Client: The target is an amino acid ABC transporter substrate-binding protein from Alphaproteobacteria.

Target sequence: MPLKARWMTCLSAALTLSASSAFATEKLLVVADEWPPFSGATLPNMGISLDVTQAVLVRAGYQVELAILPWTRVVSGAKSGEYDIITSLFLDTEFEKSLTYSDPFFTTEVKFVRKAGSDIVFDGLDSLKPYVIAVGTGFLYEPEFDSATYLNKFEVTTAIQGVRMVAAGRVDLTLDSTDVIRHAIQSEAPQLIDQVELFGPPLATPEIHMAVSKTRTDHEEIAAAFNAALVEMKADGSLDALLQKHTQN

Starting nanobody, numbered sequentially: QVQLVETGGGLVQPGGSLRLSCTASGFIFRDYTMNWVRQAPGKGLEWLSSINSKSGGTLYADSVKGRFTISRDNAKNTLYLQMNSLQPDDTAVYFCAKSEGQGGIEDFDYWGQGTQVTVSS

This is the structural model for those sequences.
């Protein structure tokens, strides 16, 4: 008998219960493209979206690793499972085929940019037919605009390239998140502040999400855990505090 | 190493036509927006036209719109400029340029040596 068995005093059993840490050592790879102020390799904490996504996932009990990828790899990786999570993302029906979206954590406006003093008016997509519009290659702005092949689009690589082309008179318009446009002008081309202007009603007021690759069997569990932690962080003020770190401009 | 070589310049009478070619090497031509720029005697650089890689989107300066046509053959790594209705003020050295960015001339990272076009009676 008799005493073998005070294995309750086997603190090994408590240590084997804490062996759940062996399961909890998985790091989720969280990626975004370069899209300041939301995401970027040189931004404080890699930008709003990566900072929030990491903080919420850590609250939910996950470990994460962050990376910036070119947008073309973000798009192809959604289907291949090159990453576990993409953040800094608008809701899109094609992406929903490969990704499970979280609840949103931020909202932005998408607006057109014209040369300062121009008389161009945005009054629905048909009003844009006379104009050449710089658009990012493969970017998602708003579904009706994105599919409007009757509009005259010229592809550029970055938002600031579109802004510079508007200022130079090489295209009539460009567009992006107003947060991105303002950040890009301030950080990369402040001399353009008076040469271009955001104008008209917003094309869209999209929400920004993270999303989990459906190549993971636990993709719904991760998204649900993120959403639950996000609710907690909204309620205790820690999300607001985190977002305020990024509003110093 | 990136190389851009323009050909097809020459002397032409007013109202005439020329077709310029630019042969590219040292980079994946089909991945980049390509441009034509000119410099008239004693003048600054003037951007004329741009063409997207795969989408085929084109832009023209007002000074050449309707008279000049940009095109490309990605299988031959070659950029073209068809110039019609040439006038004496089209006299310039014509350059092709590769964009790193697409915002302005200052973003064109590689240039050819240029080809002379002279429009004169």
């Amino acid at each position: 008998m008799p005493l073998k068995a005070r294995w309750m005093t086997c603190l090994s059993a408590a240590l084997t219960l804490s062996a759940s840490s062996a399961f909890a050592t998985e790091k989720l790879l969280v990626v975004a493209d370069e899209w300041p102020p939301f995401s970027g390799a040189t931004l404080p904490n890699m930008g709003i979206s990566l900072d929030v996504t990491q903080a919420v996932l850590v609250r939910a009990g996950y470990q994460v690793e962050l990376a910036i990828l070119p947008w073309t790899r973000v798009v192809s990786g959604a289907k291949s499972g090159e990453y576990d999570i993409i953040t800094s993302l608008f809701l899109d029906t094609e992406f929903e085929k490969s990704l499970t979206y979280s609840d949103p954590f931020f909202t932005t406006e998408v607006k057109f940019v014209r040369k300062a003093g121009s008389d161009i008016v945005f009054d629905g997509l048909d009003s844009l037919k006379p104009y050449v519009i710089a658009v990012g290659t493969g970017f998602l702005y708003e579904p009706e605009f994105d599919s409007a092949t009757y509009l005259n689009k010229f592809e550029v690589t970055t938002a600031i390239q579109g802004v510079r082309m508007v200022a130079a008179g090489r295209v009539d318009l460009t567009l992006d998140s107003t947060d991105v446009i303002r950040h890009a002008i301030q950080s990369e081309a402040p001399q353009l502040i008076d040469q271009v202007e955001l104008f008209g009603p917003p094309l869209a007021t999209p929400e920004i999400h993270m999303a989990v690759s459906k190549t993971r069997t636990d993709h719904e569990e991760i998204a649900a855990a993120f959403n639950a932690a996000l609710v907690e962080m909204k309620a205790d003020g820690s999300l607001d505090a985190l977002l305020q770190k990024h509003t110093q401009n | 190493q990136v190389q851009l070589v323009e050909t097809g310049g020459g002397l032409v009478q007013p109202g005439g036509s020329l077709r310029l070619s630019c042969t590219a090497s040292g980079f994946i031509f089909r991945d980049y927006t390509m441009n034509w720029v000119r410099q008239a005697p004693g003048k600054g650089l003037e951007w004329l036209s741009s063409i997207n890689s795969k989408s085929g989107g084109t832009l023209y300066a007002d000074s050449v719109k309707g008279r000049f046509t940009i095109s490309r053959d990605n299988a031959k790594n070659t950029l073209y400029l068809q110039m019609n209705s040439l006038q004496p003020d089209d006299t310039a050295v014509y350059f092709c340029a590769k964009s790193e960015g697409q915002g302005g001339i200052e973003d064109f990272d590689y240039w050819g040596q240029g080809t002379q076009v002279t429009v004169s009676s």

Consultant: Every structure and binding outcome here is a prediction, with no measurement behind it.

Client: The first trial puts leucine in place of Asn52, in the binder's CDR2. Is binding enhanced?

Consultant: No, predicted binding is greatly diminished. Asn52 rests against the target's Phe154 and Glu155 and hydrogen bonds to the Glu155 backbone. The variant has no reliable placement on the target, plausibly because leucine's side chain cannot make that bond.

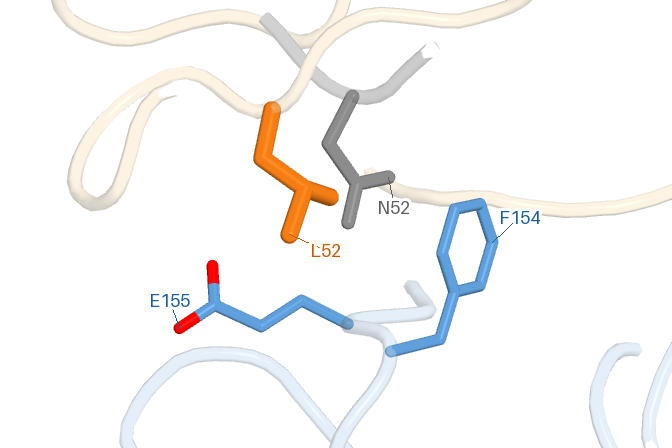
Leucine (orange) in place of Asn52 (gray), with target Phe154 and Glu155 (blue). In every panel, a dashed line is a polar contact in that particular model; a bond that most other predictions lack is treated as absent in the text.

Client: Is aspartate in place of Ser50, also in CDR2, harmful or helpful?

Consultant: Very harmful, the prediction suggests. Ser50 lies against the target's Phe154, and with aspartate no convincing complex emerges. A larger, charged group probably fits poorly beside that ring.

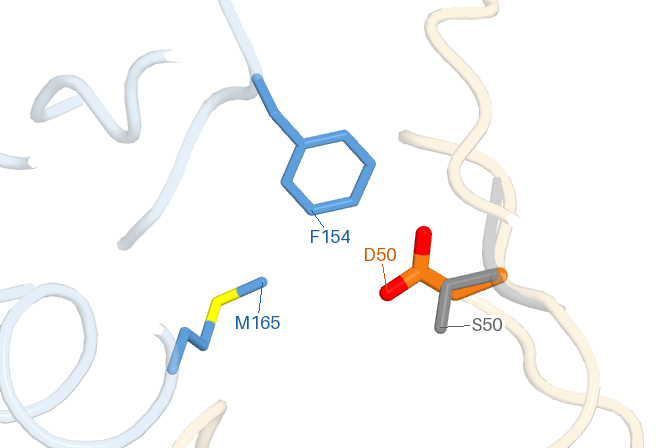
Aspartate in place of Ser50, overlaid on the earlier pose, with target Phe154 and Met165.

Client: Leucine in place of Gly104, in CDR3: keep or toss?

Consultant: Keep; predicted binding improves, making this the incumbent. Glycine only grazes the target's Arg170, whereas leucine nestles against both Arg164 and Arg170. Arginine's hydrocarbon stem can partner a nonpolar side chain, which may explain the gain. The binder's Ser55 also picks up contact with target Glu155.

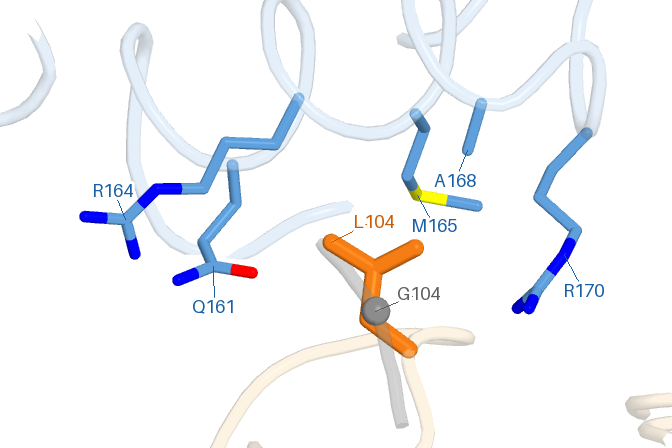
Leucine in place of Gly104, with target Arg164, Met165 and Arg170.

Client: Label tyrosine in place of Leu59, in CDR2, as gain, loss or neutral.

Consultant: A large predicted loss. Leu59 touches a hydrophobic patch formed by the target's Phe154 and Val171. The tyrosine variant cannot be placed with confidence, perhaps because its longer, rigid side chain crowds that patch.

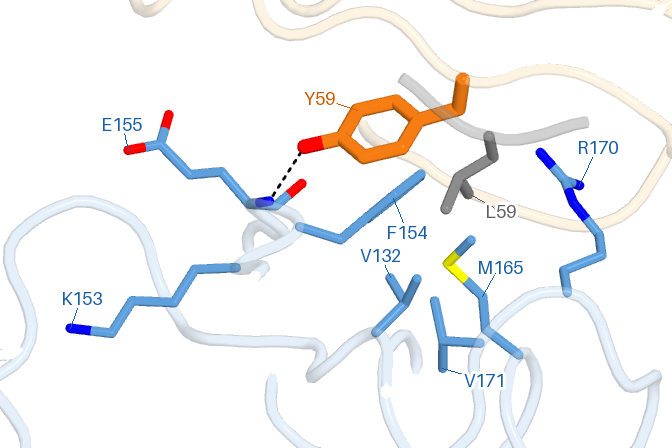
Tyrosine in place of Leu59, with target Phe154, Arg170 and Val171.

Client: Consider arginine in place of Ile105, in CDR3. Does it raise, lower or preserve binding?

Consultant: Lowers it, as modelled. Isoleucine merely brushes the target's Arg170, and arginine does no more with Arg164 and Gln191, but the binder shifts. Its Asp107 gains a salt bridge to Arg170, which its Phe108 also meets. Meanwhile Ser50 leaves target Phe154, and Asn52 and Ser55 stop resting on target Glu155. The loosening of CDR2 seems to outweigh the gains.

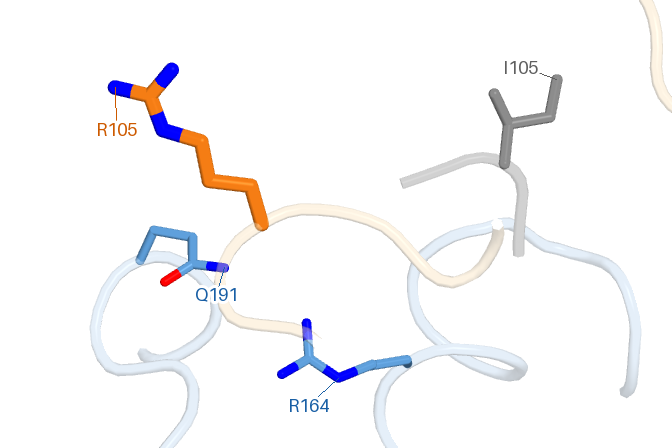
Arginine in place of Ile105, with the old binder overlaid on the new pose, beside target Arg164 and Gln191.

Client: Is binding enhanced by alanine in place of Gly103, in CDR3?

Consultant: Yes, predicted binding is enhanced, and the incumbent takes on this mutation. Both residues hydrogen bond through their backbone to the target's Arg170. The binder's Gln102 gains a hydrogen bond to target Gln161 and its Glu106 a salt bridge to target Arg164, although Leu104 slips off Arg170. Less flexible than glycine, alanine may steady a useful loop shape.

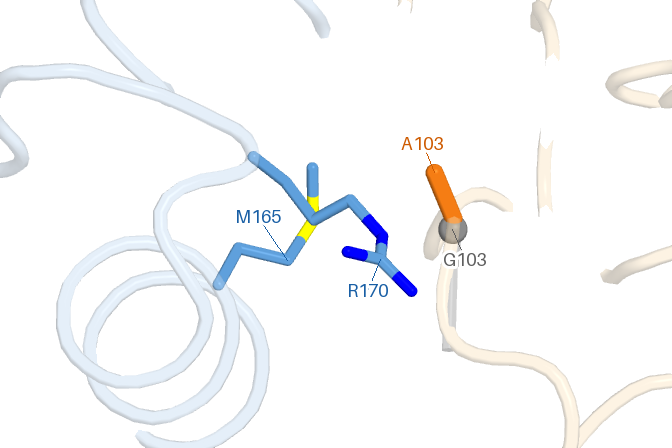
Alanine in place of Gly103, with target Met165 and Arg170.

Client: Is phenylalanine in place of Ser50 harmful or helpful?

Consultant: Apparently very harmful to computed binding. Serine's contact with the target's Phe154 gives way to no dependable arrangement at all. Aromatic rings often pair well, but with aspartate also faring badly, lack of room is the likelier issue.

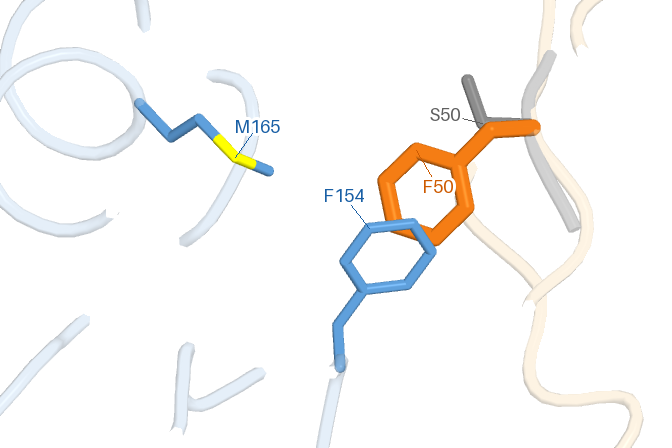
Phenylalanine in place of Ser50, overlaid on the earlier pose, with target Phe154 and Met165.

Client: Tryptophan in place of Ile51, in CDR2: keep or toss?

Consultant: Toss; predicted binding worsens. Isoleucine hardly reaches the target's Phe154, and tryptophan makes no lasting target contact, though the binder's Lys54 now meets target Glu155. These contacts don't explain the decline.

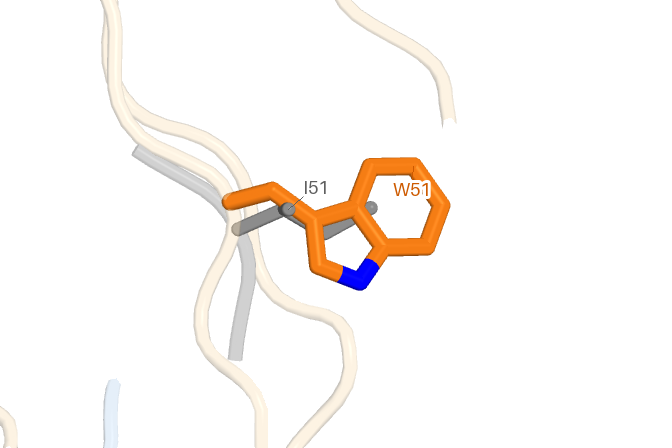
Tryptophan in place of Ile51, with no target residue near enough to draw.

Client: Is glycine in place of Gln102, in CDR3, a gain, a loss or neutral?

Consultant: A predicted gain, so it joins Ala103 and Leu104 in the incumbent. Glutamine leans on the target's Gln161 and hydrogen bonds to it. Glycine bonds to Gln161 through its backbone, and the neighbouring Gly101 now does too. The binder's Ala103 reaches target Phe154 and its Leu59 reaches Arg170, while its Asp107 loses a salt bridge to Arg164. Removing the side chain probably lets the loop settle closer.

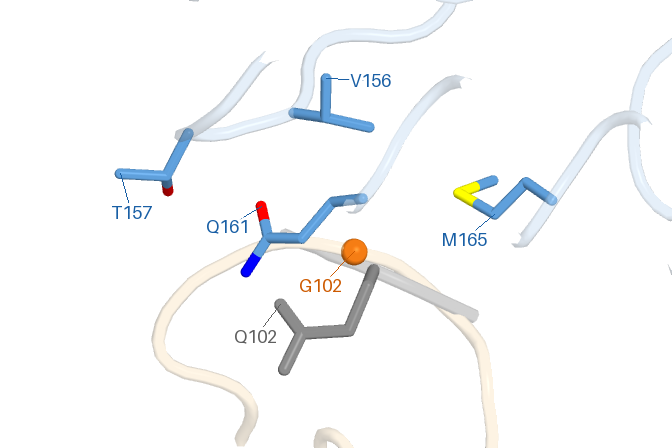
Glycine in place of Gln102, with target Thr157, Gln161 and Met165.

Client: Consider tyrosine in place of Asn52. Does it raise, lower or preserve binding?

Consultant: It is expected to lower it. Tyrosine still lies against the target's Phe154 and Glu155, but the hydrogen bond to the Glu155 backbone is gone. Together with the leucine trial, this suggests that asparagine's short, polar amide matters here.

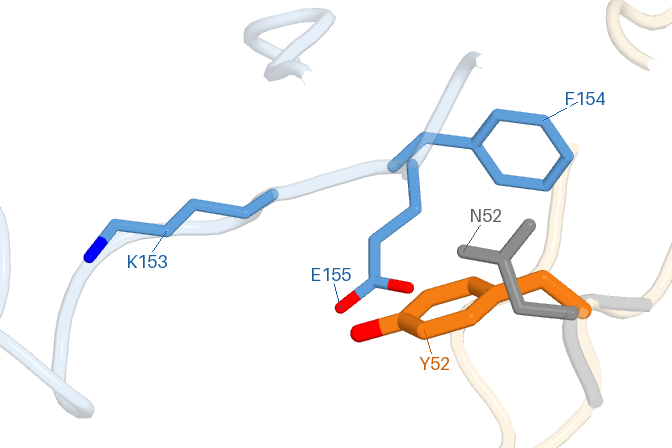
Tyrosine in place of Asn52, with target Lys153, Phe154 and Glu155.

Client: Is binding enhanced by phenylalanine in place of Leu104?

Consultant: No, modelled binding is diminished. In the incumbent, leucine touches the target's Arg164, Met165 and Arg170. Phenylalanine keeps these and adds Ala168, and the binder's Asp107 regains its salt bridge. However, its Glu100 and Gly102 lose their backbone bonds to target Thr157 and Gln161, respectively, and Leu59 parts from Arg170. The bulkier ring may nudge the loop out of position.

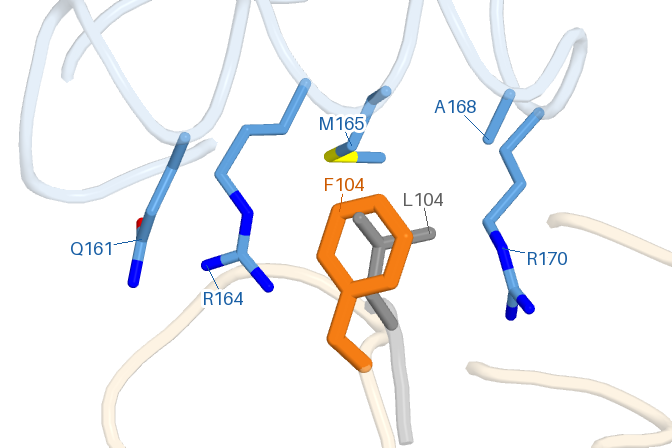
Phenylalanine in place of Leu104, with target Arg164, Met165, Ala168 and Arg170.

Client: Is arginine in place of Ser50 harmful or helpful?

Consultant: Severely harmful, by prediction. Serine fits against the target's Phe154, whereas arginine yields no trustworthy complex. Acidic, aromatic and basic replacements all fare alike, which points to size as the constraint.

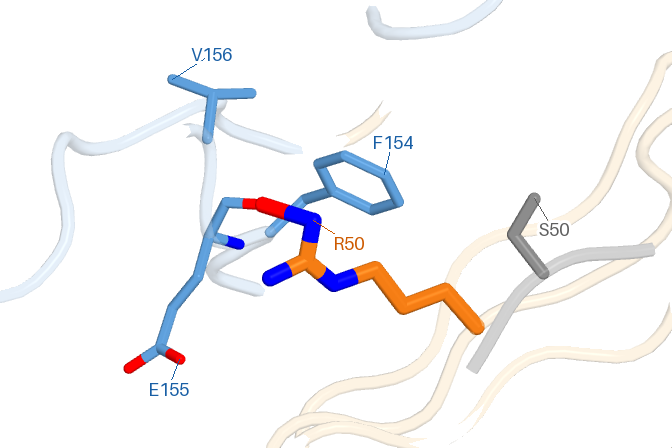
Arginine in place of Ser50, with target Phe154, Glu155 and Val156.

Client: Histidine in place of Ser55, in CDR2: keep or toss?

Consultant: Either. Predicted binding is about the same, so the incumbent stands. Serine now only skims the target's Glu155, and histidine finds no consistent partner, so there seems little to lose.

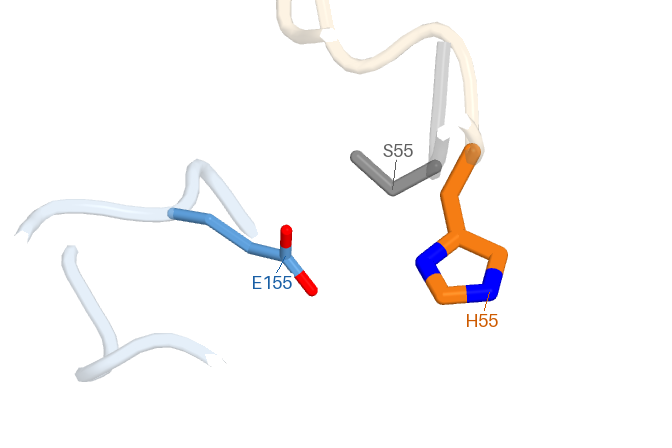
Histidine in place of Ser55, with target Glu155.

Client: Label arginine in place of Gly101, in CDR3, as gain, loss or neutral.

Consultant: A computed loss. Arginine hydrogen bonds to the target's Thr137 and lies along Val156 and Thr157, but glycine's backbone bond to Gln161 disappears. The binder's Glu100 also loses its backbone bond to Thr157, and Leu59 its contact with Arg170. The long side chain probably disturbs the loop's close fit.

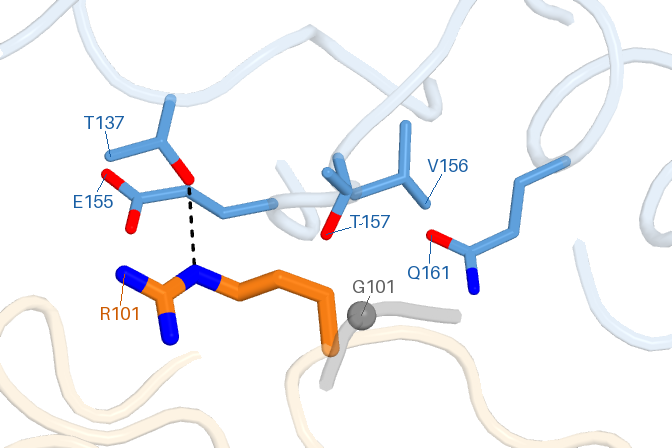
Arginine in place of Gly101, with target Thr137, Val156, Thr157 and Gln161.

Client: Which design comes out best overall?

Consultant: The one carrying Gly102, Ala103 and Leu104. Its complex is confidently modelled, and it is predicted to bind far better than the start.

Final sequence: QVQLVETGGGLVQPGGSLRLSCTASGFIFRDYTMNWVRQAPGKGLEWLSSINSKSGGTLYADSVKGRFTISRDNAKNTLYLQMNSLQPDDTAVYFCAKSEGGALIEDFDYWGQGTQVTVSS

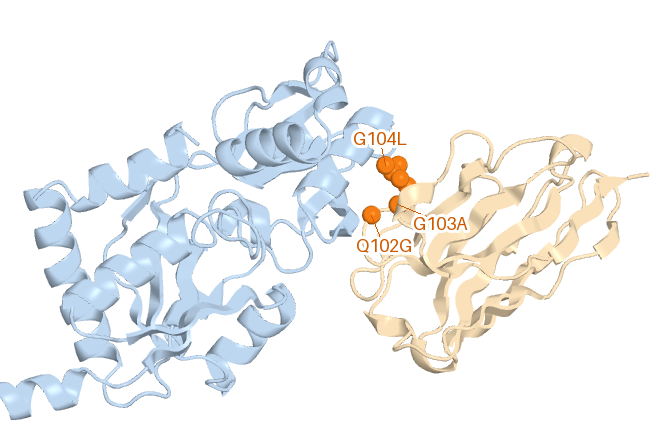
The whole final complex, with the target pale blue, the binder pale orange and side chains that differ from the start as orange spheres.

Client: What does this target want from a binder?

Consultant: Around the target's Phe154 strand, the predictions favor a small serine at binder position 50, asparagine at 52 to bond with the Glu155 backbone, and leucine at 59 against Phe154, Arg170 and Val171. The framework's Trp47 also rests on Arg170, though no trial tests it.

In CDR3 they favor a close backbone fit: Glu100 bonding to target Thr157, glycines at 101 and 102 to Gln161, and alanine at 103 to Arg170. Position 104 suits a medium hydrophobic side chain, with leucine covering target Arg164, Met165 and Arg170.

They disfavor extra bulk at 50, 51, 59, 101 and 102, an aromatic ring at 104, arginine at 105, and new contacts that come at the cost of the backbone hydrogen bonds.